An aspartate near the N-terminus stands out at this site on an ArsR-family transcriptional regulator from Methylobacteriaceae: both chains of the starting antibody Fv reach it. Effects on binding, like the structures, are predicted by computation, with no experimental measurement behind them.

Target sequence: MNDDAALSMLVALAQETRLAVLLTLLRHLPDGVSAGRLAEAVGCAPSTLSFHVQHLAGAGLVRSHRQAQSVVYFAVPDTVGGLTTFLTRECCQGRPESCGLPPVGRMTQGQGCS

Starting Fv: VH: EVQLQQSGPELVKPGASVKMSCKASGYDSEHSPMHWVKQKPGQGLEWIGYILAAIDKTKYNEKFKGKATLTSDKSSSTAYMELSSLTSEDSAVYYCARFNVFDYWGQGTLVTVSA VL: DIVMTQSPATLSVTPGDRVSLSCRASQSIYDDLHWYRQKSHESPRLLIKYASKLFSGIPSRFSGSGSGSDFTLSINSVEPEDVGVYYCQNNDKSPYTFGSGTKLEIK

The two are predicted to dock like this:
């Protein structure tokens, strides 16, 4: 994931309802959340939810699936994981353990400072 | 259904300008990057730049600065690219593509620069 | 700019063959590499994202591998519909450069 992709996702998340929506969907993975339950969980009207979810979907953070007569929303785990990796892979000059993060790729072969 | 519909082919003279469009439907294009790609006949692909309408952000391949100008109209979900000071080197198909992974592409706009 | 070098330039095969297409970046791009196929007179189509992740709707005979600067697209049993030009793309740093392509042909 590059900085241009990360920027687009951060722009979509820069709103309290959209952040709450994404966090709610992440807690339910691998399952989705119906539009009605999601609107209730974040405390907004169904039309307001639909507006915010479309912004998240435009950034690739959320997808939808029609199940019978309702719409079910899912967080996209690969996109969220990519953003997390992007934010951390530049940490501490490539030494994430110096920032309290796990080592990059599990092991740094033969070096304690790379 | 996601669709990117581009404007039709253009036949233009050297030194002129051309402005083409890419209309997005089926998703929120305001918060999604729109990229542009050039392909000369029988040749490969060349990245031009992108626009993120939500914050009026553009980024250009240095090679196309001064040649290409990217704009958007949020109310019509349409992105535009203008090419200026046209030469025969600008004769190509121009694609729009969404997201940073380019999962959907427009059908292309053929620009022919003819003396 | 990051230069993407693809080989071979042209690959002629028989249906059912297993093929591998090479893409090399001039510097490490992590796994920020995508593969596209362009059929004659069509727009490019995403096949593989982030070096190894198969895009939705793409047949499982396609796979991608590699990281850093060396990447491979594999087709484990080529079908006639796989004819086209295959491009790899640097997606790590702008400009987001493409390789020159590998043309896949059926004998």
């Amino acid at each position: 994931m590059n900085d241009d992709a990360a920027l687009s996702m951060l722009v979509a998340l820069a709103q309290e309802t959209r952040l709450a929506v994404l966090l709610t969907l992440l807690r339910h993975l691998p399952d989705g959340v119906s539009a009605g339950r999601l609107a209730e969980a974040v405390g907004c009207a169904p039309s307001t939810l639909s507006f915010h979810v479309q912004h998240l979907a435009g950034a690739g953070l959320v997808r939808s699936h029609r199940q019978a007569q309702s719409v079910v929303y899912f967080a996209v785990p690969d996109t969220v994981g990519g953003l997390t990796t992007f934010l951390t892979r530049e940490c501490c000059q490539g030494r994430p353990e110096s920032c309290g993060l796990p080592p990059v790729g599990r092991m740094t072969q033969g070096q304690g400072c790379s | 259904e996601v669709q990117l519909q581009q404007s039709g082919p253009e036949l233009v003279k050297p030194g002129a300008s051309v402005k083409m469009s890419c209309k997005a439907s089926g998703y929120d294009s305001e918060h999604s990057p729109m990229h542009w790609v050039k392909q000369k006949p029988g040749q490969g692909l060349e990245w031009i730049g992108y626009i993120l309408a939500a914050i009026d952000k553009t980024k250009y391949n240095e090679k196309f600065k001064g040649k290409a100008t990217l704009t958007s109209d949020k109310s019509s979900s349409t992105a535009y690219m203008e090419l200026s000071s046209l030469t025969s080197e600008d004769s190509a198909v121009y694609y729009c593509a969404r997201f940073n992974v380019f999962d959907y592409w427009g059908q292309g706009t053929l620009v022919t620069v003819s003396a | 700019d990051i230069v993407m070098t693809q080989s071979p330039a042209t690959l002629s095969v028989t249906p059912g063959d297993r093929v591998s297409l090479s893409c090399r970046a001039s510097q490490s791009i992590y796994d920020d590499l995508h593969w596209y196929r362009q059929k004659s007179h069509e727009s490019p189509r995403l096949l593989i994202k982030y070096a190894s992740k198969l895009f939705s709707g793409i047949p499982s005979r396609f796979s991608g591998s590699g990281s850093g600067s060396d990447f491979t697209l594999s087709i484990n049993s080529v079908e006639p519909e796989d004819v086209g030009v295959y491009y790899c793309q640097n997606n790590d740093k702008s400009p987001y450069t493409f390789g020159s392509g590998t043309k896949l042909e059926i004998k």

HC and LC mark the antibody's heavy and light chains, each numbered sequentially. The aspartate, target D4, forms a salt bridge with HC K59 and hydrogen bonds with HC Y50 and LC Y96. The site also takes in the target's N-terminal M1 and N2 and helical surfaces around S8, H55, G58 and R89.

The first candidate carries LC Y30R, replacing a CDR-L1 tyrosine that rests against target R89. The modelled interface improves, and this becomes the current lead. The arginine sits near the like charge of R89, whose salt bridges to LC D32 and LC D92 disappear, while HC D28 gains a hydrogen bond to target H55. These contacts do not readily explain the gain.

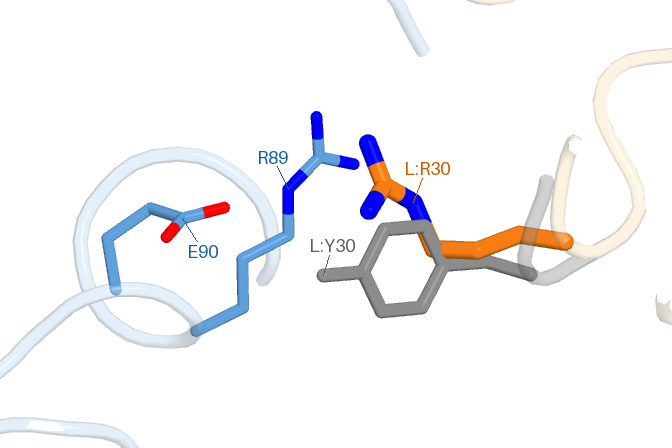
LC Y30R near target R89 and E90, with the old side chain gray, the new one orange and target residues blue. Here and below, any dashes link polar atoms that lie close in one sampled model; the description keeps to bonds found in a majority of the models.

HC L52V shortens a CDR-H2 leucine that lies against target S8. This is predicted to diminish binding sharply. Valine finds no stable contact and the pose shifts, separating HC D28 from target Q54 and H55 and breaking the hydrogen bond from HC S32 to the target G58 backbone. Leucine's reach probably helps seat the heavy chain.

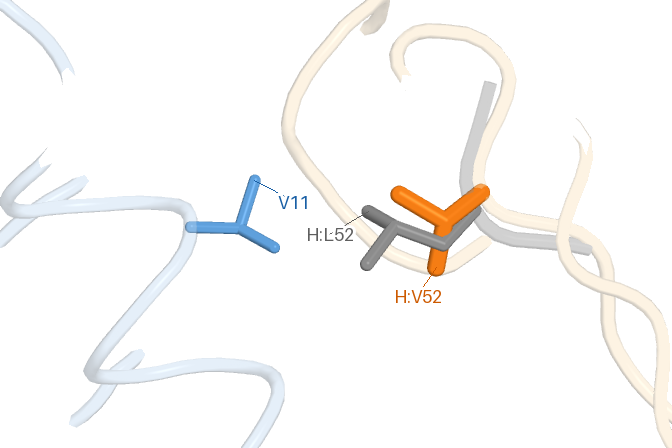
HC L52V near target V11, with the old binder laid onto the new pose.

LC Y96F removes the hydroxyl from a CDR-L3 tyrosine that packs against and hydrogen-bonds to target N2 and D4. The candidate underperforms in silico. Phenylalanine retains only the packing on N2, and LC N91 also loses a hydrogen bond to that residue, suggesting that the hydroxyl organizes this polar cluster.

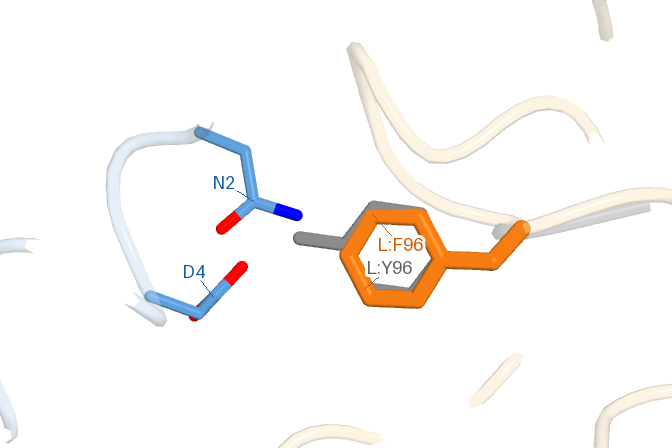
LC Y96F beside target N2 and D4.

In CDR-H1, HC S32K replaces the serine that nestles against target G58 and hydrogen-bonds to its backbone. The result is far inferior by the score. No reliable pose emerges, plausibly because a long, charged side chain cannot fit so close to the target's main chain.

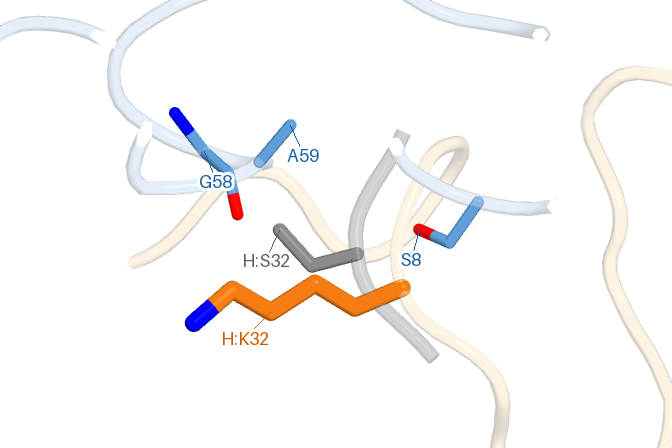
HC S32K with target S8, G58 and A59.

The next candidate combines HC P33N/LC K53Y/LC Y96G. The proline touches target S8, the CDR-L2 lysine pairs with target D78, and the tyrosine binds target N2 and D4. The modelled interface deteriorates severely, and the complex cannot be placed with confidence. Losing the tyrosine probably contributes, but the blame cannot be divided among the substitutions.

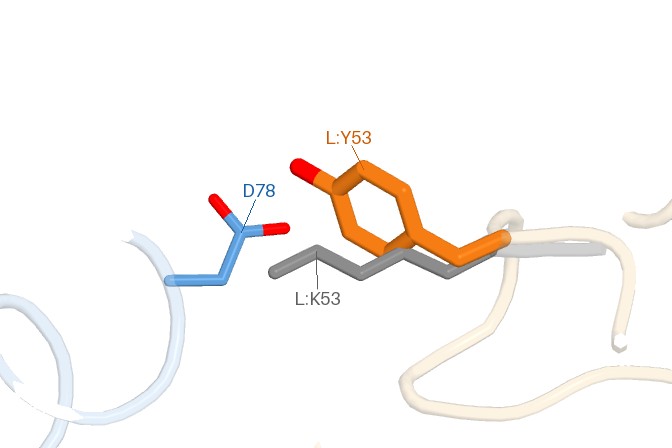
LC K53Y near target D78, with the variant laid onto the earlier design's pose.

LC D92P alters a CDR-L3 aspartate that only grazes target N2 in the current lead. It is expected to reduce affinity. Proline grazes N2 too, but LC D32 no longer packs against target M1. The ring may constrain the backbone in a way that unsettles neighbouring loops.

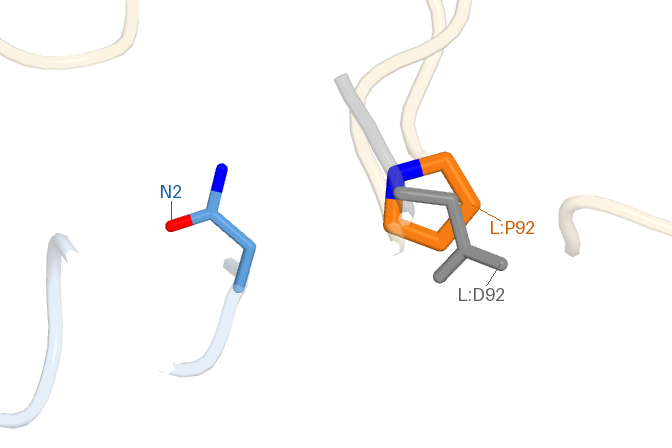
LC D92P beside target N2.

HC H31Y exchanges a CDR-H1 histidine that leans on target H55 and hydrogen-bonds to it. The candidate outperforms the current lead in silico and takes its place. Tyrosine packs against target V11, A12 and H55 and forms a hydrogen bond with R18. HC F99 gains contact with target A59 and G60, while HC I55 leaves target L7. The larger ring appears to suit a nonpolar patch with a polar partner at its edge.

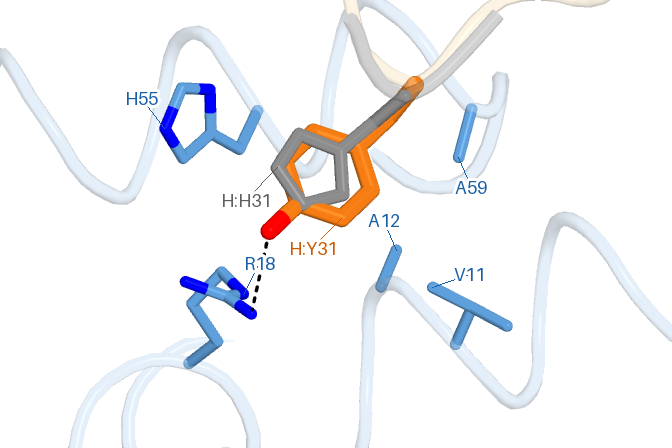
HC H31Y among target V11, A12, R18, H55 and A59.

HC S32T/P33H/Y50H changes the serine at target G58, the proline at target S8 and the CDR-H2 tyrosine bonded to target D4. Predicted binding is essentially unchanged, and the current lead stays. Threonine preserves the serine's contacts, and both histidines pack on D4, although the tyrosine's hydrogen bond and the packing by HC K59 are lost. A small hydroxyl side chain seems acceptable at HC 32, though opposing effects could be cancelling.

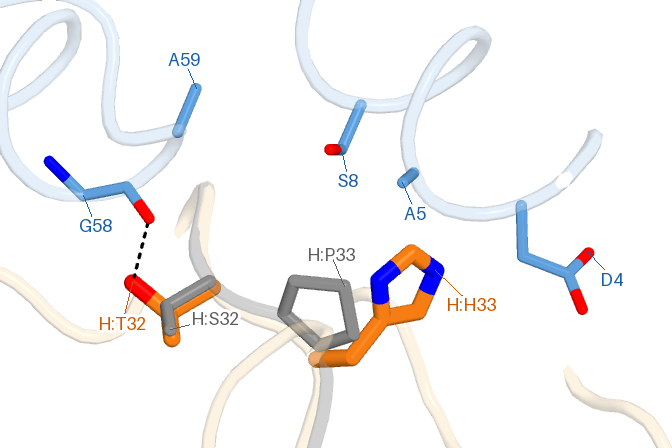
HC S32T/P33H with target D4, A5, S8, G58 and A59.

HC L52V is now tested alongside HC Y31, again replacing the leucine on target S8. The candidate underperforms badly in silico. Valine makes no lasting contact and the pose moves: HC D28 loses target H55, and HC Y31 trades target V11 for Q54. Seeing this in both backgrounds strengthens the inference that leucine positions the surrounding loops.

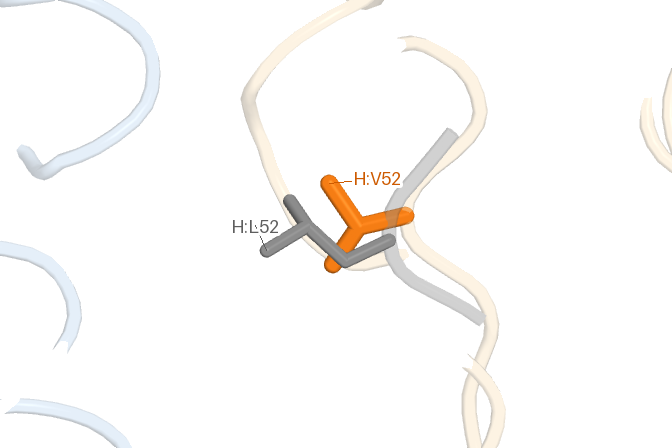
HC L52V, with the old binder laid onto the new pose and no target residue close enough to draw.

HC Y50F takes the hydroxyl off the tyrosine that packs on and hydrogen-bonds to target D4. The modelled interface holds about level, and the substitution is not kept. Phenylalanine maintains the packing. The hydrogen bond looks dispensable, perhaps because HC K59 and LC Y96 still supply D4 with polar partners.

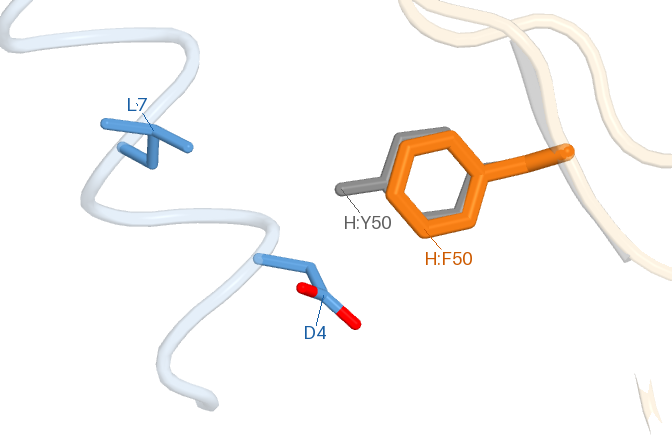
HC Y50F beside target D4 and L7.

With LC Y96L, an aliphatic side chain replaces the tyrosine that hydrogen-bonds to target N2 and D4 and rests on N2. The substitution is predicted to diminish binding. Leucine merely brushes N2. Like phenylalanine, it cannot form the hydrogen bonds, so nonpolar bulk alone seems insufficient here.

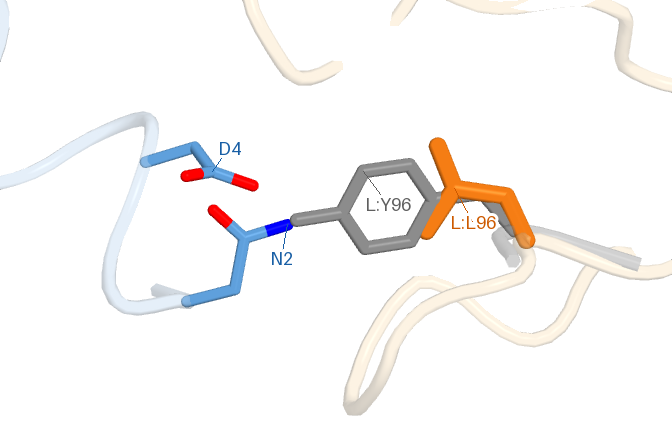
LC Y96L near target N2 and D4.

HC P33L replaces the CDR-H1 proline lying against target S8. By the score this is about a tie, leaving the current lead in place. Leucine reaches target D4 as well as S8, and HC N100 gains a hydrogen bond to target N2. However, HC S32 stops packing on target G58 and HC F99 on target A59, so gains and losses may balance.

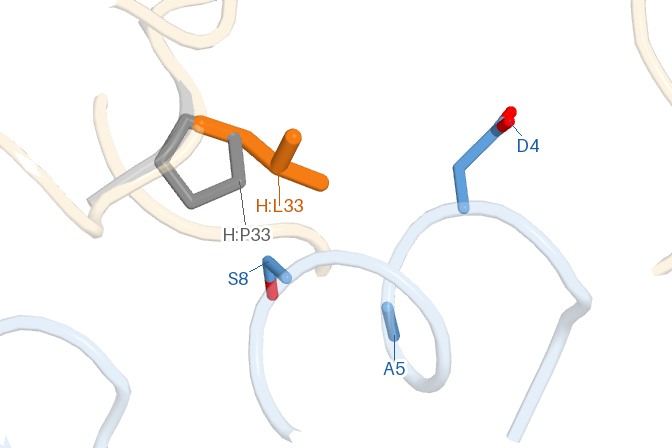
HC P33L with target D4, A5 and S8.

HC S32D puts a carboxylate in place of the serine bonded to the target G58 backbone. Affinity is expected to be greatly reduced. As with lysine, no dependable pose is found. Since either charge is disruptive and threonine was accommodated, the position probably needs a compact, neutral hydrogen-bond donor.

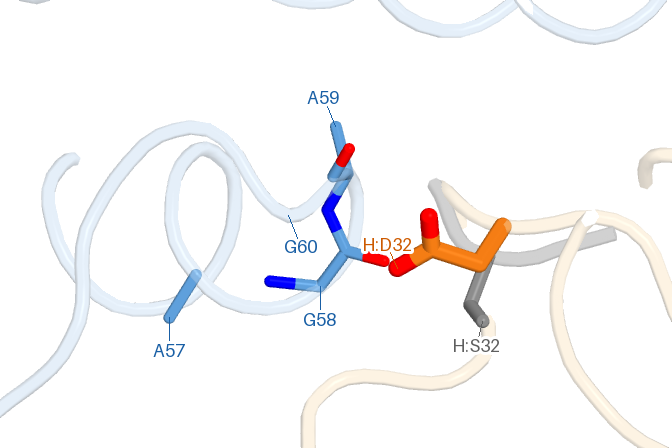
HC S32D near target A57, G58, A59 and G60, with the variant laid onto the earlier design's pose.

HC Y31L/LC R30P/LC Y50G replaces the tyrosine spanning target V11, A12, R18 and H55, the arginine against target R89, and a CDR-L2 tyrosine on target M1. The combination is markedly inferior by the score. Leucine keeps the packing but lacks the R18 hydrogen bond, while proline and glycine make no persistent contact. New packing of HC I55 on target L7 and LC Y96 on target D4 evidently does not compensate, and no single loss can be held responsible.

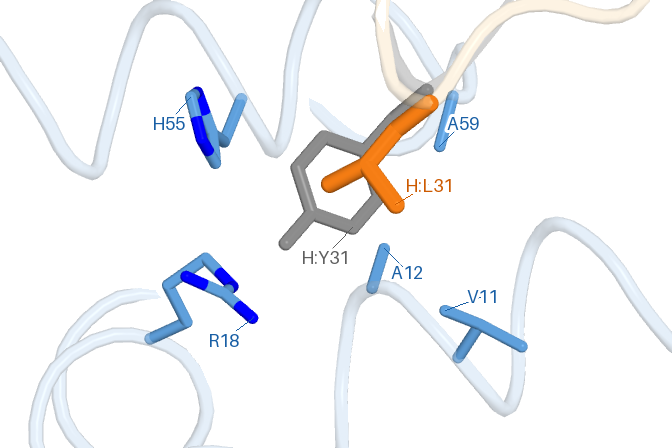
HC Y31L among target V11, A12, R18, H55 and A59.

HC D28S/P33L/V101E changes the CDR-H1 aspartate touching target Q54 and H55, the proline on target S8, and a CDR-H3 valine with no stable target contact. Together they are predicted to boost binding, and the candidate becomes the current lead. Serine keeps the Q54 packing and H55 hydrogen bond, leucine spans target D4 and S8, and glutamate stays clear of the target. HC N100 gains a hydrogen bond to target N2, while packing loosens around target G58, A59 and G60. Because HC P33L alone was neutral, the gain probably involves the other substitutions, but the contacts do not show how.

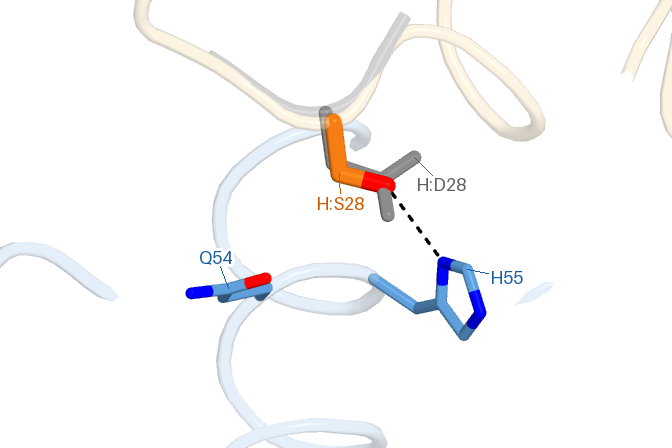
HC D28S beside target Q54 and H55.

This candidate is the best overall, carrying HC D28S/H31Y/P33L/V101E and LC Y30R. It far outperforms the starting Fv in silico, and its interface is modelled with confidence.

Final Fv: VH: EVQLQQSGPELVKPGASVKMSCKASGYSSEYSLMHWVKQKPGQGLEWIGYILAAIDKTKYNEKFKGKATLTSDKSSSTAYMELSSLTSEDSAVYYCARFNEFDYWGQGTLVTVSA VL: DIVMTQSPATLSVTPGDRVSLSCRASQSIRDDLHWYRQKSHESPRLLIKYASKLFSGIPSRFSGSGSGSDFTLSINSVEPEDVGVYYCQNNDKSPYTFGSGTKLEIK

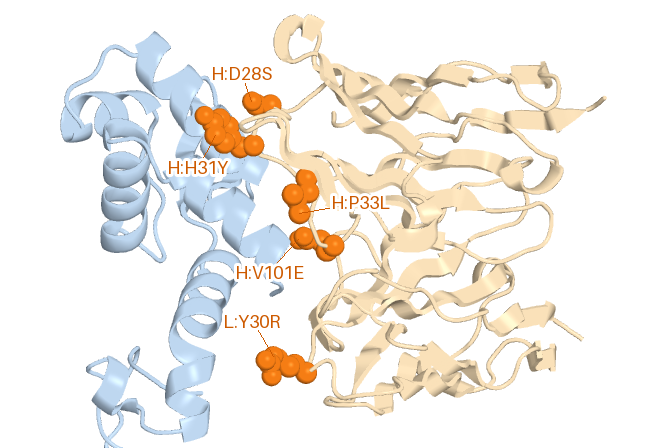
The whole final complex, with the target pale blue, the binder pale orange and side chains that differ from the start as orange spheres.

For this target, the predictions favor a tyrosine at LC 96 to hydrogen-bond with target N2 and D4, a leucine at HC 52 to reach target S8, and a tyrosine at HC 31 to cover target V11, A12 and H55 and bond to R18. HC 32, near target G58, is best kept small and neutral, although its serine is not among the final model's steady contacts. Arginine is preferred over tyrosine at LC 30, for reasons that remain unclear. The salt bridges from HC K59 to target D4 and LC K53 to target D78 persist, but neither is tested alone.

There is latitude at HC 33, and HC 50 accepts an aromatic ring without a hydroxyl. HC S28 and HC E101 are supported only together, alongside HC L33. The predictions argue against charge at HC 32, shortening HC 52 to valine, a purely nonpolar side chain at LC 96 and proline at LC 92.